A nanobody against a DUF6883 domain-containing protein

The starting design was a 124-residue nanobody (VHH), modelled with all three of its CDR loops against a DUF6883 domain-containing protein from unclassified Okeania.

Target sequence: MWEQLEKDLREQILTLEAQPTLKTKYGQKYQIIGSLNCPNGFILNIKTIWIVTEKITKFVTLFPAQER

Starting design: QVQLVESGGGLVQPGGSLRLSCAASGFTSNILAMAWFRQAPGKEREGVSWLLSLTGSTTYVDSVKDRFTISRHNANNTVYLQMNMLKPEDTAIYYCAAASAIGPEPDERYFAYWGQGTQVTVSS

This is the structural model for those sequences.
């Protein structure tokens, strides 16, 4: 279980501008690209995927942000 | 392309120790997690230990907690599995794996890169 990672994502990433990507039967997917401050002092550029329903925002996956 | 090479397997008596190494080469900047999996004869492959590169967080399957330790040496992109107090049931081929995506739970599906495996045999 990655509890600290999910807390960091909700505090640092979920507050950024989200882009809707795909509507599914489970809810609307959103993508958020941003920088994550890690506990060891590193800053990582990541893309995160979330599913949003009426009452729940659920973390789905994250990847490294692609280089241009 | 990421390549993973395991080493350090062998034959050891019960109660003994081994240290497995996994050397990663290629384009490793996109790797977000490293893990060890194992497959015993006649059984399905199972996760043993996971390390998130993002946070340094580690987790272990219950059967190896307090006996196995996963660690990473960032300077040479090597991940280790220190195995102490080995038991016959730890006998398996041990695989190193890497993920470029992470979900809310550890899951084999996130691991796209795999080594060839190294045999660990624990026998008296």

Numbering runs sequentially along each chain, not by an antibody scheme. In CDR1, N30 lay against target P64, and L32 against target F63 and P64. In CDR2, W50, L52 and T59 gathered around target W2, while L54 met target L44 and L62, and T55 met target L5 and P39. In CDR3, I102 rested on target L62 and shared a backbone hydrogen bond with it, P104 met target F59, and P106 met target W2.

All structures and binding effects were computed rather than measured. Each mutant was compared with the baseline, the best design up to that point.

Taken alone, S57E in CDR2 was predicted to bind far more tightly than the starting design. Serine had only grazed target W2. Glutamate lay against W2 and Q4 and hydrogen-bonded to the target backbone at E3, Q4 and L5. These residues begin a helix, where exposed backbone NH groups welcome a carboxylate, so the glutamate probably acted as a helix cap. Binder L54 and T55 also gained contacts with target L5 and Q4, respectively, and binder P104 gained a backbone hydrogen bond with target W2. This mutant became the baseline.

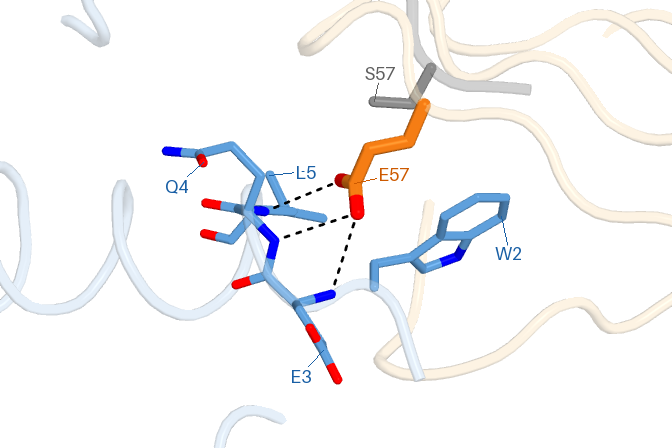
S57E, with the old side chain in gray, the new one in orange, and target W2, E3, Q4 and L5 in blue. These views use one predicted model apiece and draw its polar contacts as dashes; the text follows the consensus of the predictions, so the two can differ.

Benchmarked against that baseline, L54I ranked about equally for predicted binding. Isoleucine kept the contacts with target L5 and L44 and exchanged L62 for C38. This hydrophobic patch apparently accepted either shape, and leucine stayed.

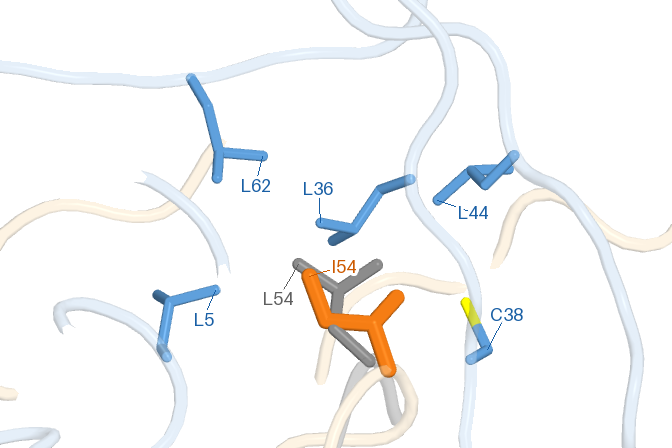
L54I with target L5, L36, C38, L44 and L62.

With E57H, the prediction was far worse binding. No reliable complex emerged, so the histidine's contacts were unknown. A mostly neutral ring presumably could not replace the carboxylate at the start of the target helix, and glutamate was retained.

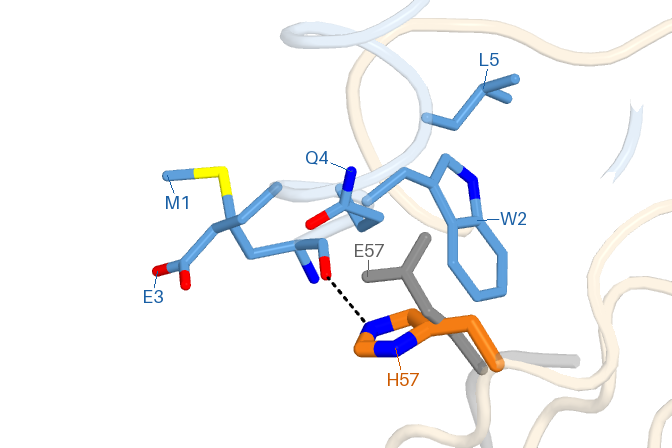
E57H with target M1, W2, E3, Q4 and L5.

The next substitution was I102V in CDR3, and its predicted effect was a tighter hold. Valine preserved both the packing and the backbone pairing with target L62, and its backbone gained a hydrogen bond to target T61. The smaller side chain, still β-branched, may have let the loop settle more closely against the target strand. The baseline now carried S57E and I102V.

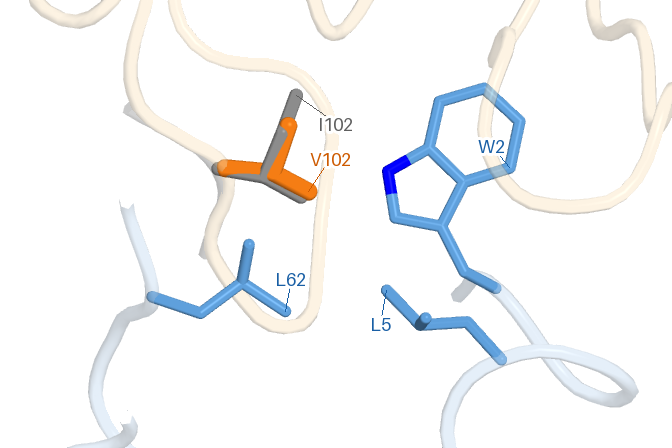
I102V with target W2, L5 and L62.

It was S100T that came next, and the mutant was computed to bind about as tightly as the baseline. Serine and threonine alike only brushed target F63 and P64, so the extra methyl group seemed to have little to act on. The baseline was unchanged.

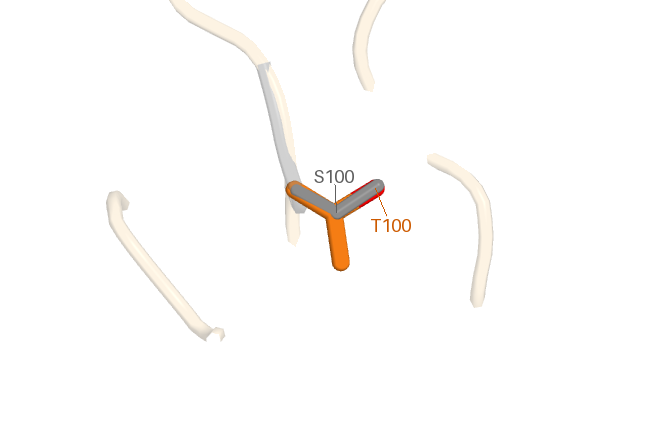
S100T, with no target residue near enough to be drawn.

On its own, P104A was expected to bind less tightly than the baseline. Proline had rested on target F59 and made a backbone hydrogen bond with target W2. Alanine lost both interactions, and a new hydrogen bond from binder E105 to the backbone of target M1 evidently did not compensate. The proline ring probably supplied both a packing surface and a useful loop shape, and it was kept.

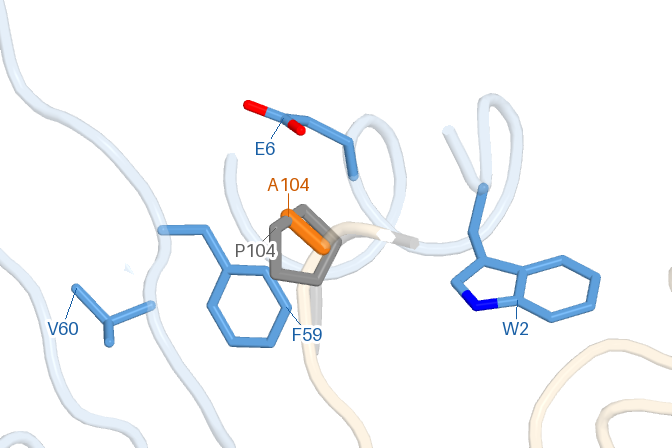
P104A with target W2, E6, F59 and V60.

Compared with the baseline, the mutant combining L54N, G56D and G103W ranked far lower for predicted binding. It could not be placed on the target with confidence. Previously, binder L54 had sat against target L5, L36 and L62, G56 had been near target P39, and G103 had skimmed target W2, L5 and F59 to T61. Lost hydrophobic contact or crowding at either glycine could have contributed, but this mutant could not separate the causes. None of its substitutions was kept.

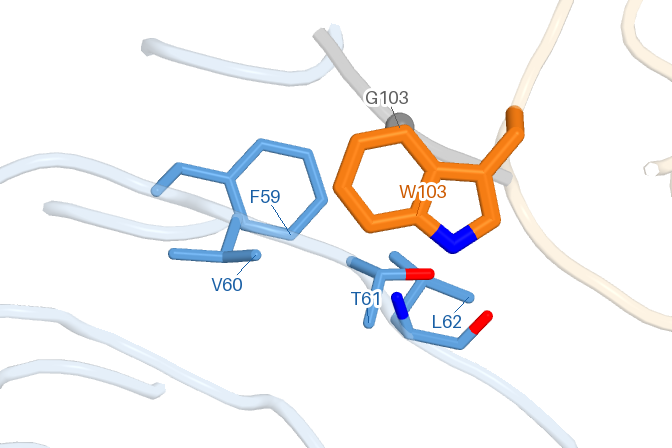
G103W, laid onto the earlier design's pose, with target F59, V60, T61 and L62.

For L54D, the forecast was much weaker binding, with no dependable model of the complex. Leucine had occupied a nonpolar patch formed by target L5, L36 and L62. Since isoleucine had been tolerated, the likely problem was the cost of taking a short, charged side chain out of water. Leucine remained.

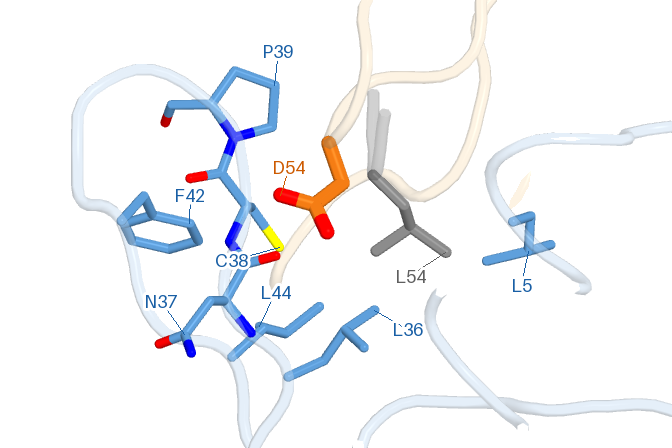
L54D, laid onto the earlier design's pose, with target residues including L5, L36, C38 and L44.

The substitution V102P had the computed effect of a far looser hold, and the binder's placement became uncertain. Valine's backbone had hydrogen-bonded to target T61 and L62. Proline has no backbone NH and restricts the chain's geometry, so it probably disrupted the strand pairing that both valine and isoleucine allowed. It was not adopted.

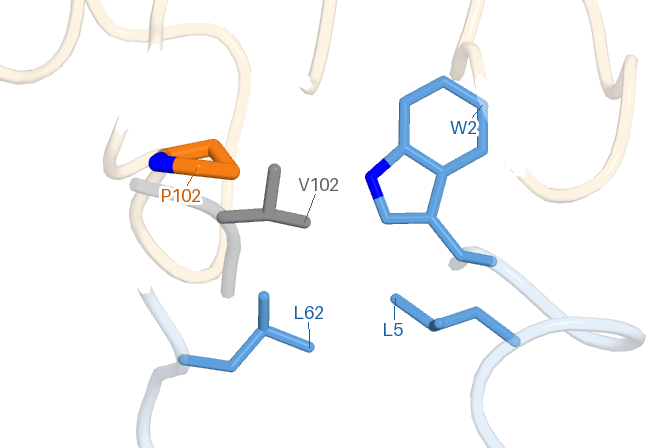
V102P, laid onto the earlier design's pose, with target W2, L5 and L62.

Next under evaluation were N30R, W50Y and S100T together, giving a tighter predicted binder than the baseline. Arginine kept asparagine's contact with target P64 and also reached F42 and L44, plausibly by laying its long aliphatic stem across them. Tyrosine lay against target W2, as tryptophan had, and threonine remained at the fringe of target F63 and P64. The wider reach of R30 was an attractive explanation, since S100T alone had made little difference, but neither N30R nor W50Y was tested separately. All three substitutions entered the baseline.

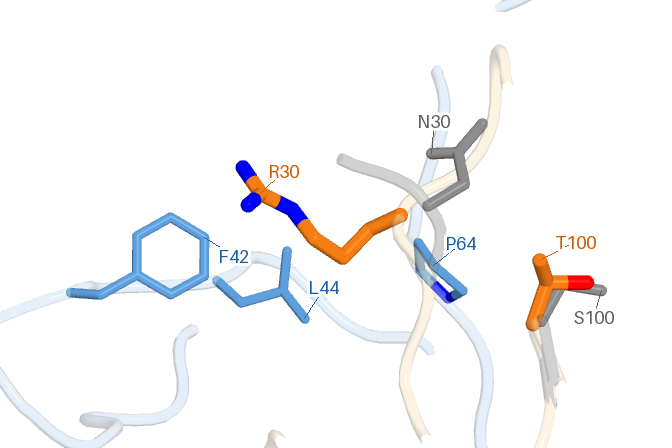
N30R and S100T with target F42, L44 and P64.

Taken by itself, T55Y was predicted to bind less tightly than this new baseline. Threonine had met target Q4 and L5. Tyrosine also reached D8, L36, C38 and P39, and hydrogen-bonded to D8. However, the neighbouring binder residue L54 shifted from target L5, L36 and L62 to C38, F42 and L44. The bulky ring may have gained its contacts at the expense of the loop's overall fit, and threonine stayed.

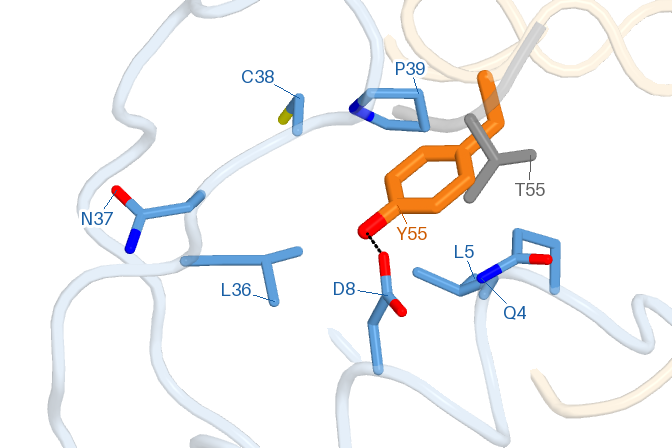
T55Y with target residues including Q4, L5, D8, L36, C38 and P39.

Set against the baseline, L32I ranked lower for modelled binding. Leucine had covered target F63 and P64, whereas isoleucine retained only P64. Branching closer to the backbone probably left it short of the aromatic ring, and leucine was kept.

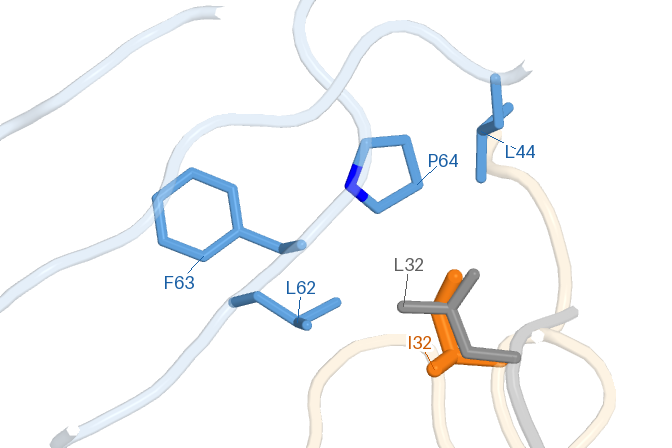
L32I with target L44, L62, F63 and P64.

With G103W, now alone, the prediction was far poorer binding. Where glycine had made only light contact, tryptophan pressed against target V60 and T61, and its backbone hydrogen-bonded to target W2. Meanwhile, binder R30 lost target P64, and binder L54 lost target L5 and L36. The added bulk seemed to have shifted the nanobody, which could also have contributed to the result for the earlier mutant containing G103W. Glycine remained.

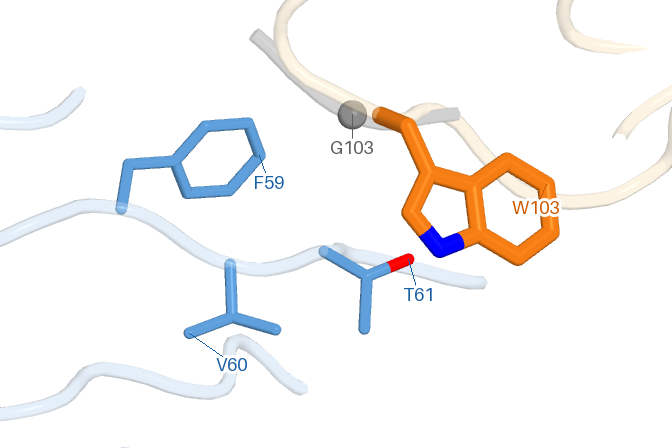
G103W with target F59, V60 and T61.

The substitution T58L left the predicted hold neither clearly tighter nor looser. Both side chains only grazed target W2, suggesting a peripheral position. Binder L54 lost its contact with target L36 at no evident cost, and the baseline stood.

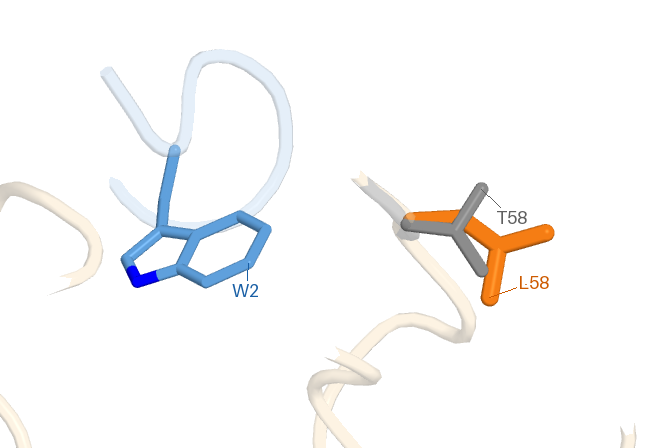
T58L with target W2.

It was V102W that was evaluated next, and the result was a far looser predicted binder. No trustworthy arrangement of the complex was found. Valine had fitted against target L62 with its backbone bonded to the strand, and an indole was probably too large to allow that approach. Valine was retained.

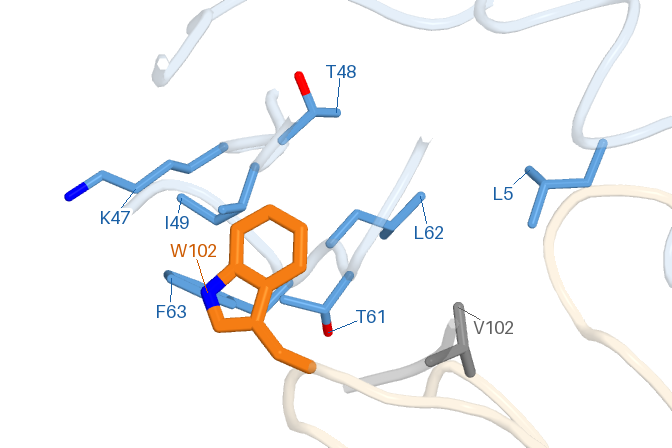
V102W, laid onto the earlier design's pose, with target residues including L5, I49, T61 and L62.

Taken together, Y50F, P104A and P106T were expected to leave the nanobody binding far less tightly than the baseline, and its position could not be established. Binder Y50 and P106 had both lain against target W2, while P104 had engaged target F59 and the W2 backbone. P104A had already been unfavorable alone, and further disturbance around W2 may have deepened the loss, although the shares of Y50F and P106T were unknown. None was carried forward.

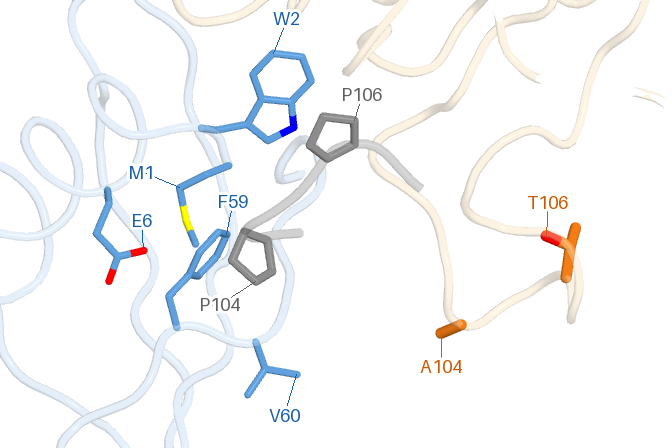
P104A and P106T, laid onto the earlier design's pose, with target M1, W2, E6, F59 and V60.

The best design overall carried N30R, W50Y, S57E, S100T and I102V. It was predicted to bind far better than the starting design, and its interface was modelled with confidence.

Final design: QVQLVESGGGLVQPGGSLRLSCAASGFTSRILAMAWFRQAPGKEREGVSYLLSLTGETTYVDSVKDRFTISRHNANNTVYLQMNMLKPEDTAIYYCAAATAVGPEPDERYFAYWGQGTQVTVSS

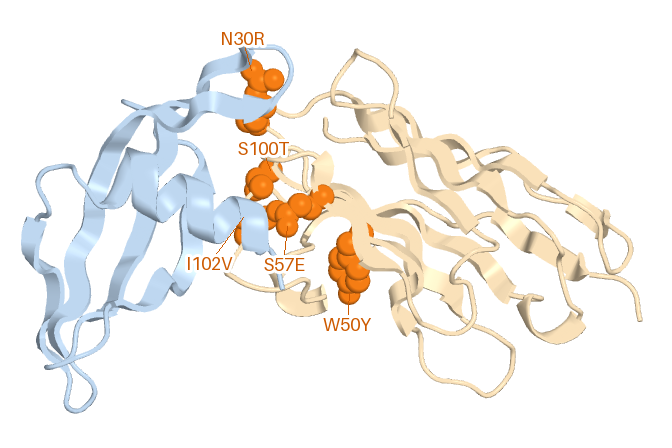
The whole final complex, with the target in pale blue, the binder in pale orange and the side chains that differ from the start as orange spheres.

Against this target, the predictions favored a binder that capped the helix beginning at target E3, surrounded target W2, and paired with the strand at target T61 and L62. On the binder, that meant glutamate at 57 for the cap, and an aromatic residue at 50 with L52, T59 and P106 around the tryptophan. Along the strand, it meant a small β-branched residue at 102, preferably valine, followed by glycine at 103 and proline at 104. The target's nonpolar surfaces suited leucine or isoleucine at binder position 54, leucine at 32, and possibly a long side chain such as arginine at 30. Binder positions 58 and 100 were indifferent to the substitutions tried. The predictions argued against isoleucine at 32, aspartate at 54, histidine at 57, proline at 102, alanine at 104, and large aromatic rings at 55, 102 or 103, even where such a ring added contacts of its own.